# A nanobody interface with an exonuclease

Target exonuclease: MSIHALPLSDAVILDTETTGLDSSARIVEISLIDAESGLTLYSGLVNPMIQIPAEATAIHGITNEDVADKPTFDVVWNEIKDFLFEQHVIVYNFDYDYRLIKQSLSDFDYPLANLIHFFGGGLCAMAWYAEFYGDWNDYHECYKWQRLTAACAQQNIDVSDLTAHRALADCEMTRRLIHAVNAKIKG

Starting nanobody (VHH): EVQLQASGGGLVQPGGSLRLSCAASGISVSDFTMSWYRQAPGKQREVVATILRNGPAAYQDSVEGRFTISRDMAKNTVYLQMNSLKPEDTAVYFCNARSSRGGPQEYWGQGTQVTVSS

This is the structural model for those sequences.
């Protein structure tokens, strides 16, 4: 088997909720958990400094009122960056959340080139799981991506206890998926 | 040989304080993510606090504000300061060291009993 287990030591799982999918989108929630233990390192709402469209709220439940008194992303970044330093940063769909972090920092004259120090060793759990699951797409010559909820169902992972903020719940779903798949790769 | 020696447990009244120590040999505590776990009778072991190699610390919700994890590099020791203790904190406490540097490594200490009882 050529696919390798994802690291659980020195590893952080990250997830975000956002105002949308395009270049104008901003982060409204971010959560970080320890990949091995599941301990919450950070979980919080973010003031995106733009209106949250109703269609985004329909997905994650976060309203303009919920974020009005919350810190902006530059403040949040300064609180979380030390949890990412010298860690494997694991994201279910890494390129998306990394882009949203760059977009959200762009409002604040942050030197975006410095993000390599935190994300240069980043790992995409979605791409990793797609290869493990093995549903090949001949037309695109790649493995078909699996939504996180589908991946959990495919691996018989119980997520019925997850009722917290969407970003934190998705972090824990990703963690459980990694642990379950790692056990199958090793065993 | 790597050893983690946990100590400092005991019997304490509710509202009291204890400081647990985890003295390490064979590793440097600065090279590892250090954690405290606890296990009450009949329950699964749970993480209580973690301090990362570069210093940031995080806590289980039920102990945040009451417990503090710290390191003393000169003594190669990790501490858990436990204040405002509650009967629910009664458990065997274990220290843990994890690192992926040089390959996966994990070490567990022997437990130390904490009993909070009026």
């Amino acid at each position: 088997m050529s696919i390798h287990a994802l690291p659980l030591s020195d590893a952080v799982i990250l997830d975000t909720e956002t105002t949308g999918l395009d270049s104008s989108a901003r982060i409204v929630e971010i959560s970080l958990i320890d990949a091995e233990s599941g301990l919450t390192l950070y979980s919080g709402l973010v003031n995106p400094m733009i209106q949250i469209p109703a269609e985004a709220t329909a997905i994650h439940g976060i309203t303009n009122e919920d974020v009005a008194d919350k810190p902006t992303f530059d403040v949040v970044w300064n609180e979380i960056k030390d949890f990412l330093f010298e860690q494997h940063v694991i994201v279910y769909n890494f390129d998306y959340d990394y882009r949203l972090i760059k977009q959200s920092l762009s409002d604040f004259d942050y030197p975006l080139a410095n993000l390599i120090h935190f994300f240069g060793g980043g790992l995409c759990a979605m791409a990793w799981y797609a290869e493990f699951y093995g549903d090949w797409n001949d037309y695109h010559e790649c493995y078909k991506w699996q939504r996180l909820t589908a991946a959990c169902a495919q691996q018989n992972i119980d997520v019925s206890d997850l009722t917290a903020h969407r970003a934190l719940a998705d972090c824990e779903m990703t963690r459980r998926l990694i642990h379950a798949v790692n056990a199958k790769i090793k065993g | 040989e790597v050893q983690l020696q946990a100590s400092g447990g005991g019997l304490v009244q509710p509202g009291g304080s204890l400081r647990l120590s985890c003295a390490a040999s064979g590793i440097s505590v600065s090279d590892f993510t250090m954690s405290w776990y606890r296990q009450a009778p009949g329950k699964q072991r749970e993480v209580v606090a973690t301090i990362l190699r570069n210093g940031p610390a995080a806590y289980q919700d039920s102990v945040e504000g009451r417990f503090t994890i710290s390191r003393d590099m000169a003594k190669n020791t990790v501490y858990l300061q436990m204040n405002s203790l509650k009967p629910e904190d009664t458990a065997v406490y274990f220290c843990n060291a994890r690192s992926s540097r040089g390959g996966p490594q994990e070490y567990w200490g022997q437990g130390t009993q904490v009993t909070v009882s009026s």

The site consisted mostly of target loops rich in acidic residues, beside a hydrophobic patch formed by target Leu39, Leu41 and Phe83. The nanobody met it with its second and third binding loops, CDR2 and CDR3, and with framework Val47. All complexes were modeled, and all binding outcomes were predicted from them rather than measured.

Each trial mutated the baseline, the best design so far, and was compared with it. Residues belong to the binder unless labeled as the target's, and numbering is sequential along each chain, not by an antibody scheme.

## The CDR3 and CDR2 contacts

Trial 1 tested Ser100 to Asn with Glu106 to Asp, and the verdict was a large predicted loss. Ser100 had rested against target Ser9 and Asp10, hydrogen-bonding to the latter through both backbone and side chain, while Glu106 had no stable contact. The variant could not be placed reliably, leaving the cause unresolved.

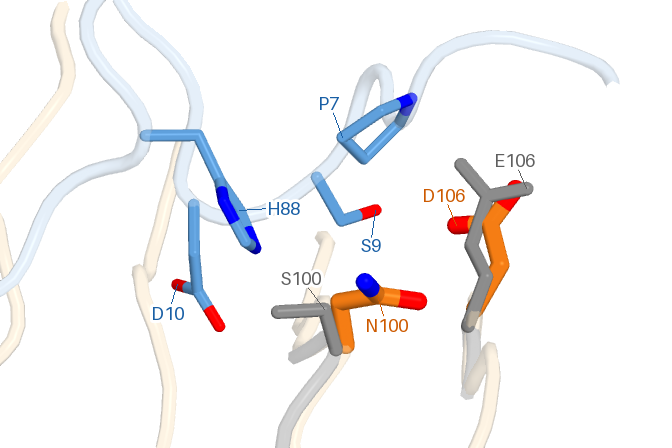
Ser100 to Asn and Glu106 to Asp, with old side chains in gray, new ones in orange and target Pro7, Ser9, Asp10 and His88 in blue. Only one of the repeated predictions is pictured each time, with dashes for its possible hydrogen bonds; some don't hold up in repeat predictions, and the text doesn't count them.

Carrying Leu52 to Arg and Pro56 to Tyr, the binder in trial 2 was predicted to be much weaker. Both original residues had lain against target Phe83, and no dependable complex emerged without them. Charge or bulk beside that ring may have been disruptive.

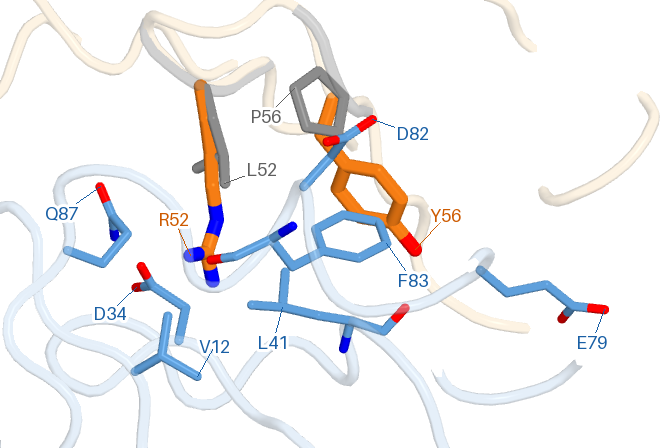
Leu52 to Arg and Pro56 to Tyr, overlaid on the baseline pose near target Leu41, Asp82 and Phe83.

In trial 3, the variant with Pro56 to Lys and Ser100 to Pro was expected to bind far worse. Its placement was uncertain, but proline lacks both the hydroxyl and the backbone NH that serine could offer target Asp10.

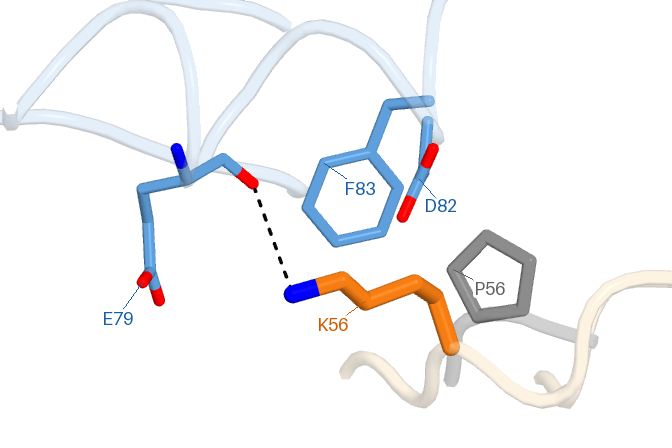
Pro56 to Lys beside target Glu79, Asp82 and Phe83.

Trial 4 paired Arg53 to Tyr with Ser99 to Arg, for a large computed loss. Tyr53 kept a hydrogen bond to the target Glu86 backbone and added one to target Gln87, but the salt bridges to target Asp10 and Glu86 disappeared. Position 99 remained peripheral. New bonds from Ser100 and Arg101, including an Arg101 salt bridge to target Asp10, apparently did not compensate.

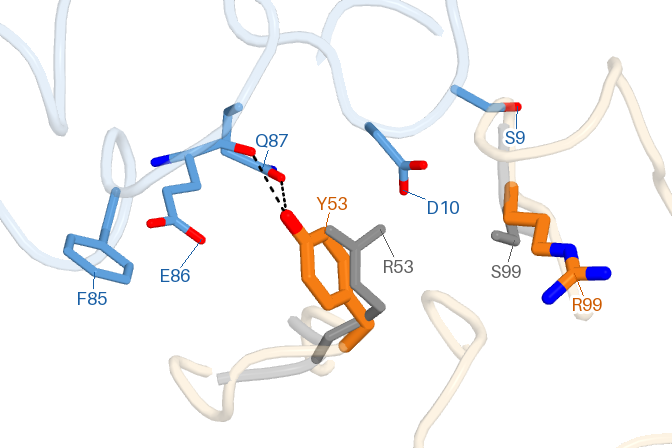
Arg53 to Tyr and Ser99 to Arg with target Ser9, Asp10, Glu86 and Gln87.

## CDR1 and the edge of CDR2

With Thr33 to Arg, the binder in trial 5 was predicted to be far weaker. Thr33, in CDR1, had only grazed target Asp10. Although arginine complements an acid, no reliable pose resulted, suggesting too little room for so long a side chain.

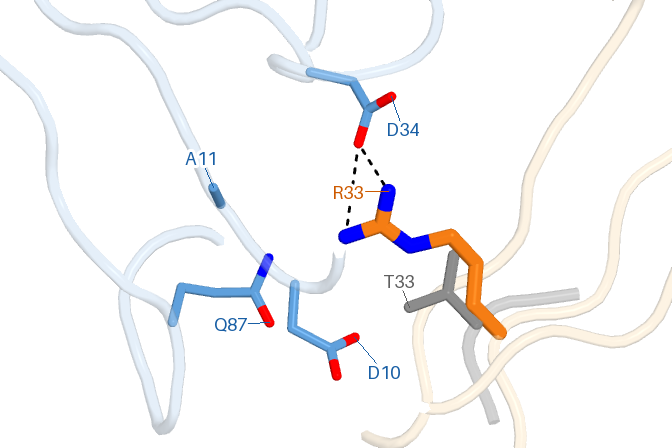
Thr33 to Arg near target Asp10, Asp34 and Gln87.

The Tyr59 to Met variant of trial 6 was predicted to bind better and became the baseline. The aromatic ring and its flexible replacement both merely brushed target Leu39 and Thr40, so these contacts did not explain the gain.

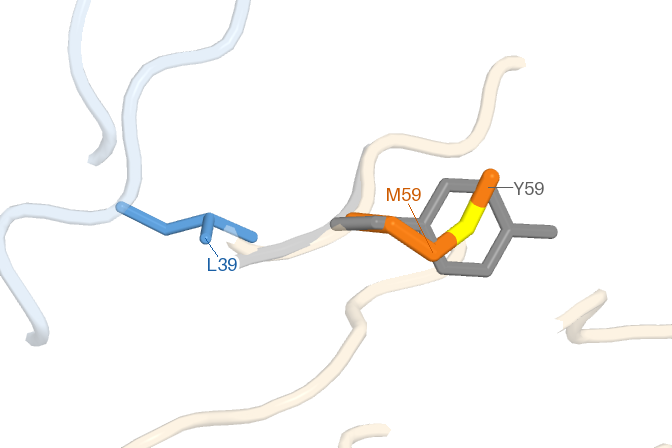
Tyr59 to Met beside target Leu39.

## Around target Phe83 and Asp10

Trial 7 combined Leu52 to Phe with Arg101 to Gly, and the verdict was a large predicted loss. Leu52 had contacted target Phe83, while Arg101 had scarcely reached target Asp10. The variant gave no trustworthy complex from which to read new contacts.

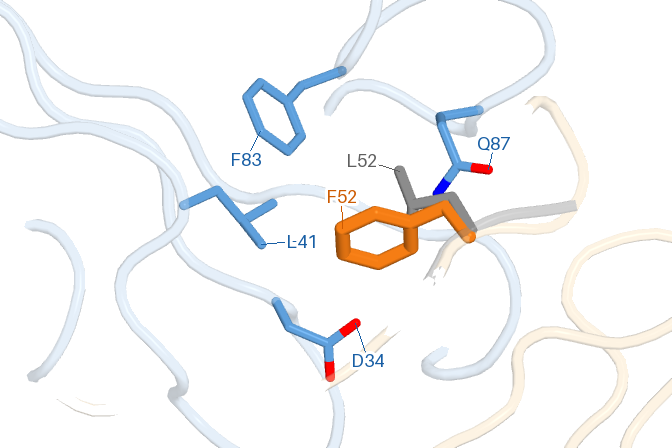
Leu52 to Phe, overlaid on the baseline pose with target Asp34, Leu41 and Phe83.

Carrying Pro56 to Gly and Ser100 to Tyr, the binder in trial 8 was expected to be much weaker. Its pose was unresolved. Glycine may have loosened CDR2 against target Asp82 and Phe83, or tyrosine may have crowded target Ser9 and Asp10.

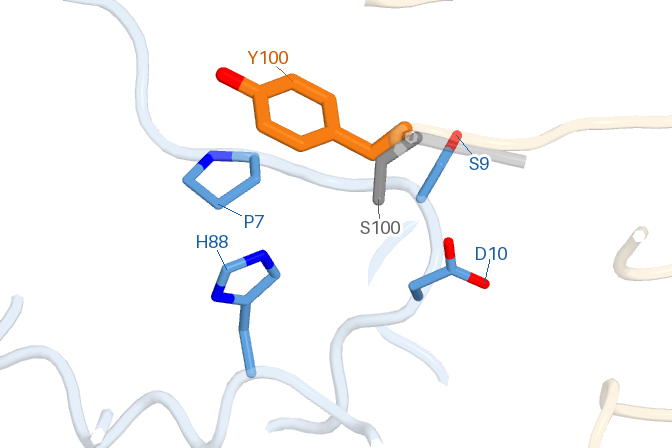
Ser100 to Tyr among target Pro7, Ser9, Asp10 and His88.

In trial 9, the variant with Leu52 to Phe alone was modeled as binding worse. The ring retained contact with target Phe83 and reached target Asp34 and Leu41, while Asn54, Ala58 and Arg98 also gained contacts. Leucine presumably fitted the patch better despite touching less of it.

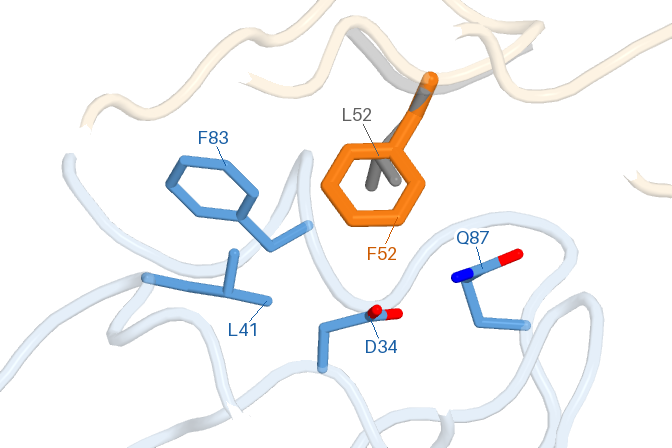
Leu52 to Phe with target Asp34, Leu41, Phe83 and Gln87.

Trial 10 tested Thr33 to His with Ser100 to Gln, for a large computed loss. Thr33 hydrogen-bonded to target Asp10 in this baseline, and His33 bonded to both target Asp10 and Gln87. Gln100 reached target Pro7 but lost the side-chain bond to target Asp10, and Arg53 lost its bond to the target Glu86 backbone. The larger residues may have disturbed this polar network.

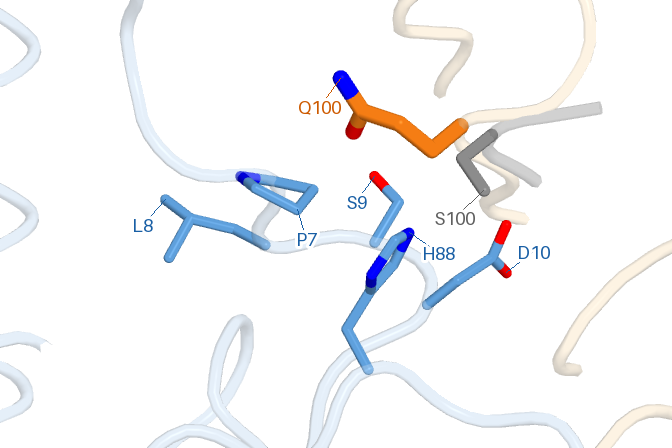
Ser100 to Gln beside target Pro7, Ser9, Asp10 and His88.

## CDR3 beside target Ser9 and Glu36

With Thr50 to Trp and Arg98 to His, the binder in trial 11 was predicted to be far weaker. Thr50 had lightly touched target Leu39, and Arg98 had leaned on target Glu36. No convincing pose remained, possibly because of tryptophan's bulk or the loss of positive charge beside an acid.

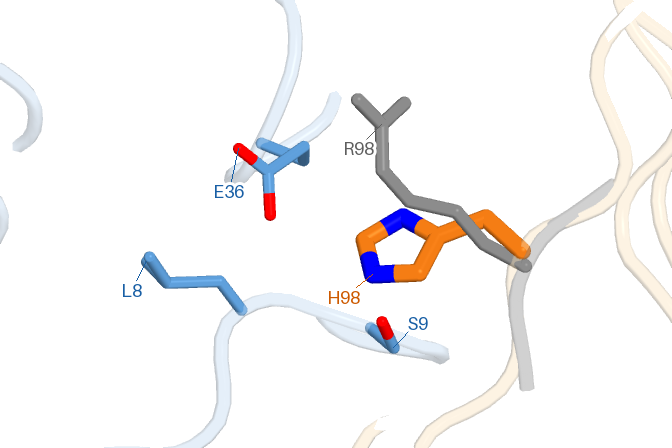
Arg98 to His, overlaid on the baseline pose near target Leu8, Ser9 and Glu36.

The Ser99 to Thr variant of trial 12 was expected to bind about as well as the baseline and was not kept. Threonine turned a marginal contact into a hydrogen bond with target Asp10, without evident benefit.

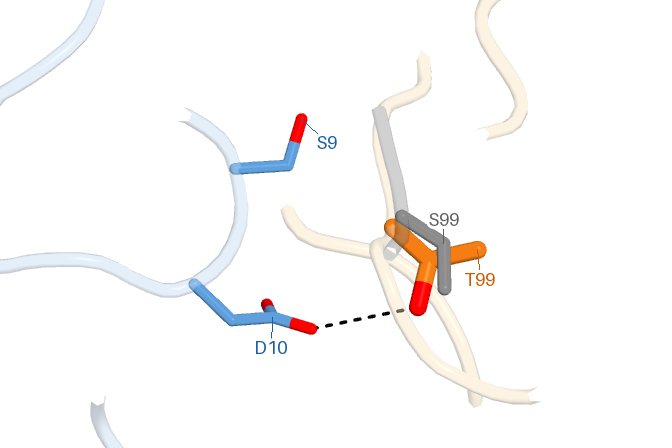
Ser99 to Thr beside target Ser9 and Asp10.

Trial 13 tested Arg98 to Asn, and the verdict was a predicted loss. Asn98 hydrogen-bonded to target Ser9 but gave up the contact with target Glu36, while Asn54 gained a bond to the target Phe85 backbone. Arginine's reach and charge probably suited the glutamate better.

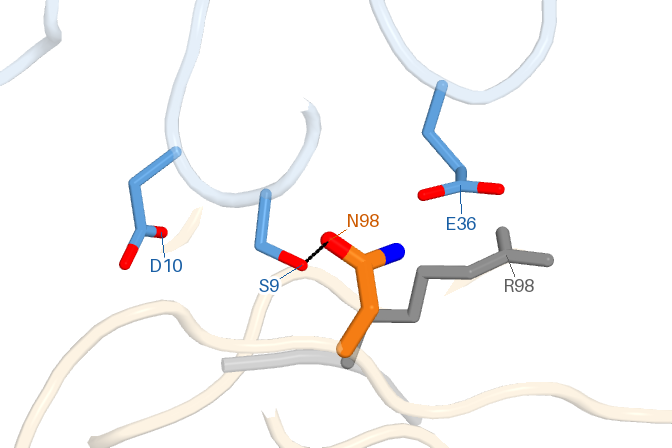
Arg98 to Asn with target Ser9, Asp10 and Glu36.

Carrying Ala57 to Gly and Ser99 to Thr, the binder in trial 14 was computed to be much weaker. Both positions stayed marginal, but Asn54 exchanged its bond to the target Asp82 backbone for one to target Glu86. Since Thr99 alone had been neutral, glycine was the likelier cause, perhaps by making CDR2 more flexible.

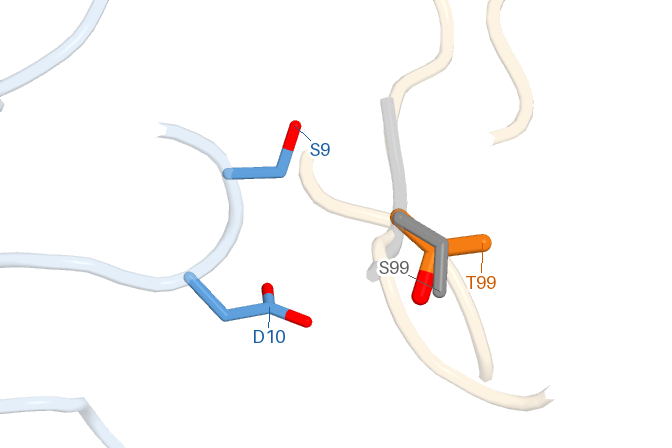
Ser99 to Thr near target Ser9 and Asp10.

## Around target His88 and Asp82

In trial 15, the variant with Ser100 to Asp and Gly102 to Tyr was predicted to bind better, and both mutations entered the baseline. Asp100 kept the backbone bond to target Asp10, while its side chain bonded to target His88 instead. Histidine can donate a hydrogen bond to a carboxylate, which may explain why an acid was accommodated in this acidic site. Tyr102 made no lasting contact, though an indirect contribution could not be excluded.

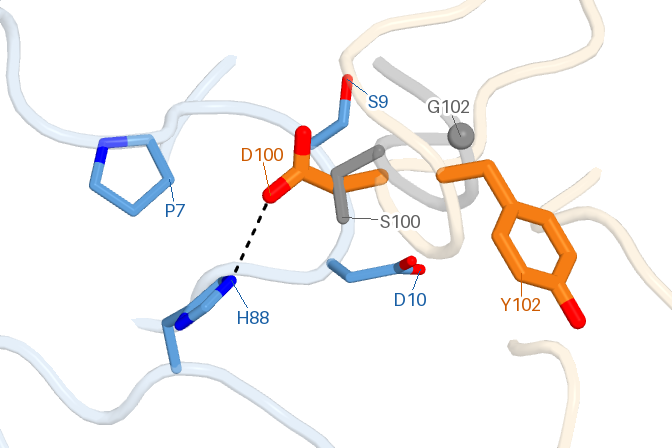
Ser100 to Asp and Gly102 to Tyr with target Ser9, Asp10 and His88.

Trial 16 tested Asn54 to Tyr, for a large predicted loss. The ring settled against target Phe85 and Glu86, but the hydrogen bond to the target Asp82 backbone vanished. Its loss in trial 14 as well suggested that this bond helped anchor CDR2.

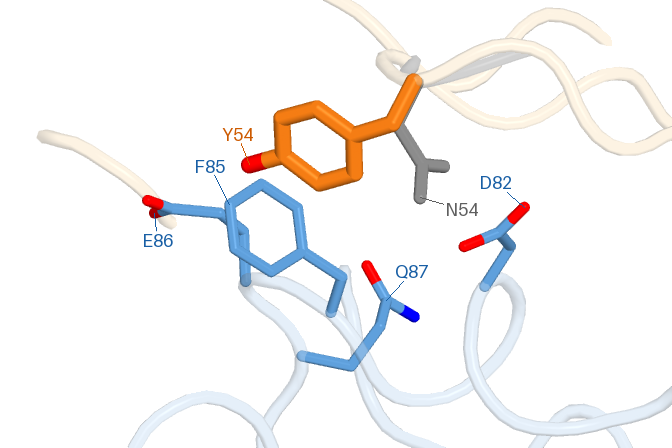
Asn54 to Tyr near target Asp82, Phe85 and Glu86.

With Pro56 to Ala and Ser99 to Thr, the binder in trial 17 was predicted to be stronger and became the baseline. Ala56 preserved the packing against target Asp82 and Phe83, while Thr99, Thr33 and the Arg101 backbone gained hydrogen bonds to target Asp10. Thr99 had been neutral in an earlier baseline and Ala56 was never tested alone, so neither could be credited separately.

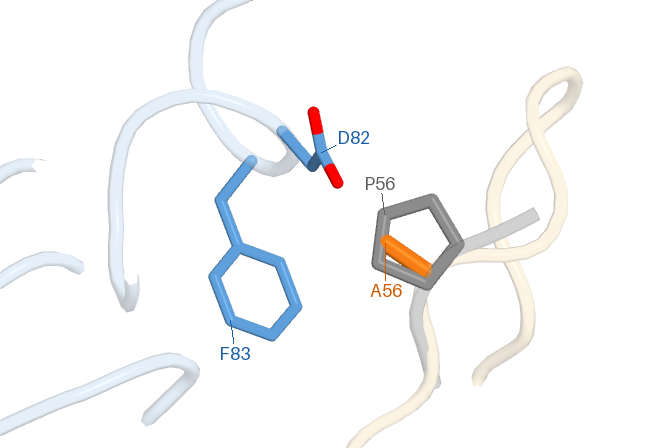
Pro56 to Ala beside target Asp82 and Phe83.

## The whole interface

The best design came from trial 17 and was predicted to bind far better than the starting nanobody, with a confidently modeled interface. It carried Pro56 to Ala, Tyr59 to Met, Ser99 to Thr, Ser100 to Asp and Gly102 to Tyr.

Final nanobody: EVQLQASGGGLVQPGGSLRLSCAASGISVSDFTMSWYRQAPGKQREVVATILRNGAAAMQDSVEGRFTISRDMAKNTVYLQMNSLKPEDTAVYFCNARTDRYGPQEYWGQGTQVTVSS

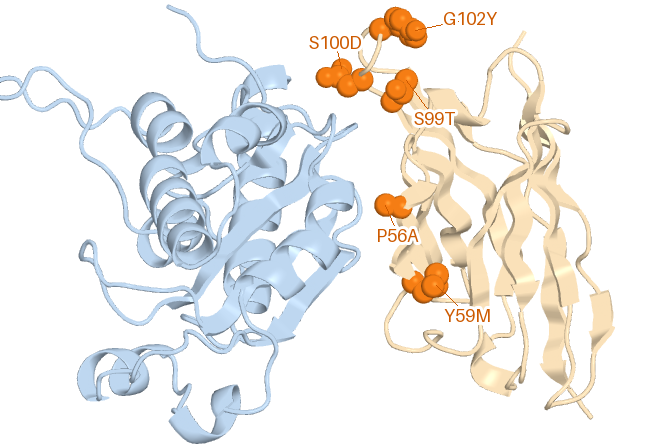
The final complex, with the target in pale blue, the binder in pale orange and side chains changed from the start as orange spheres.

The predictions favored modest aliphatic side chains over the hydrophobic patch: Leu52 and Ala56 against target Phe83, supported by the unvaried Val47 and Ala58 against target Leu39 and Leu41. Around it they favored long, positive side chains, with Arg53 bridging target Asp10 and Glu86 and Arg98 pairing with target Glu36. Short polar residues completed the interface: Asn54 at the target Asp82 backbone, Asp100 at target His88, and Thr33 and Thr99 joining the CDR3 backbone around target Asp10. Met59 was preferred at the rim for reasons that remained unclear.

The predictions disfavored aromatic rings at positions 52 and 54, arginine at 33 and shortening Arg98 to Asn. Less directly, paired mutations argued against removing the charge at 53, placing glycine at 56 or 57, and putting large side chains at 56 or 100. Added contacts generally did not make up for disturbing the existing polar anchors.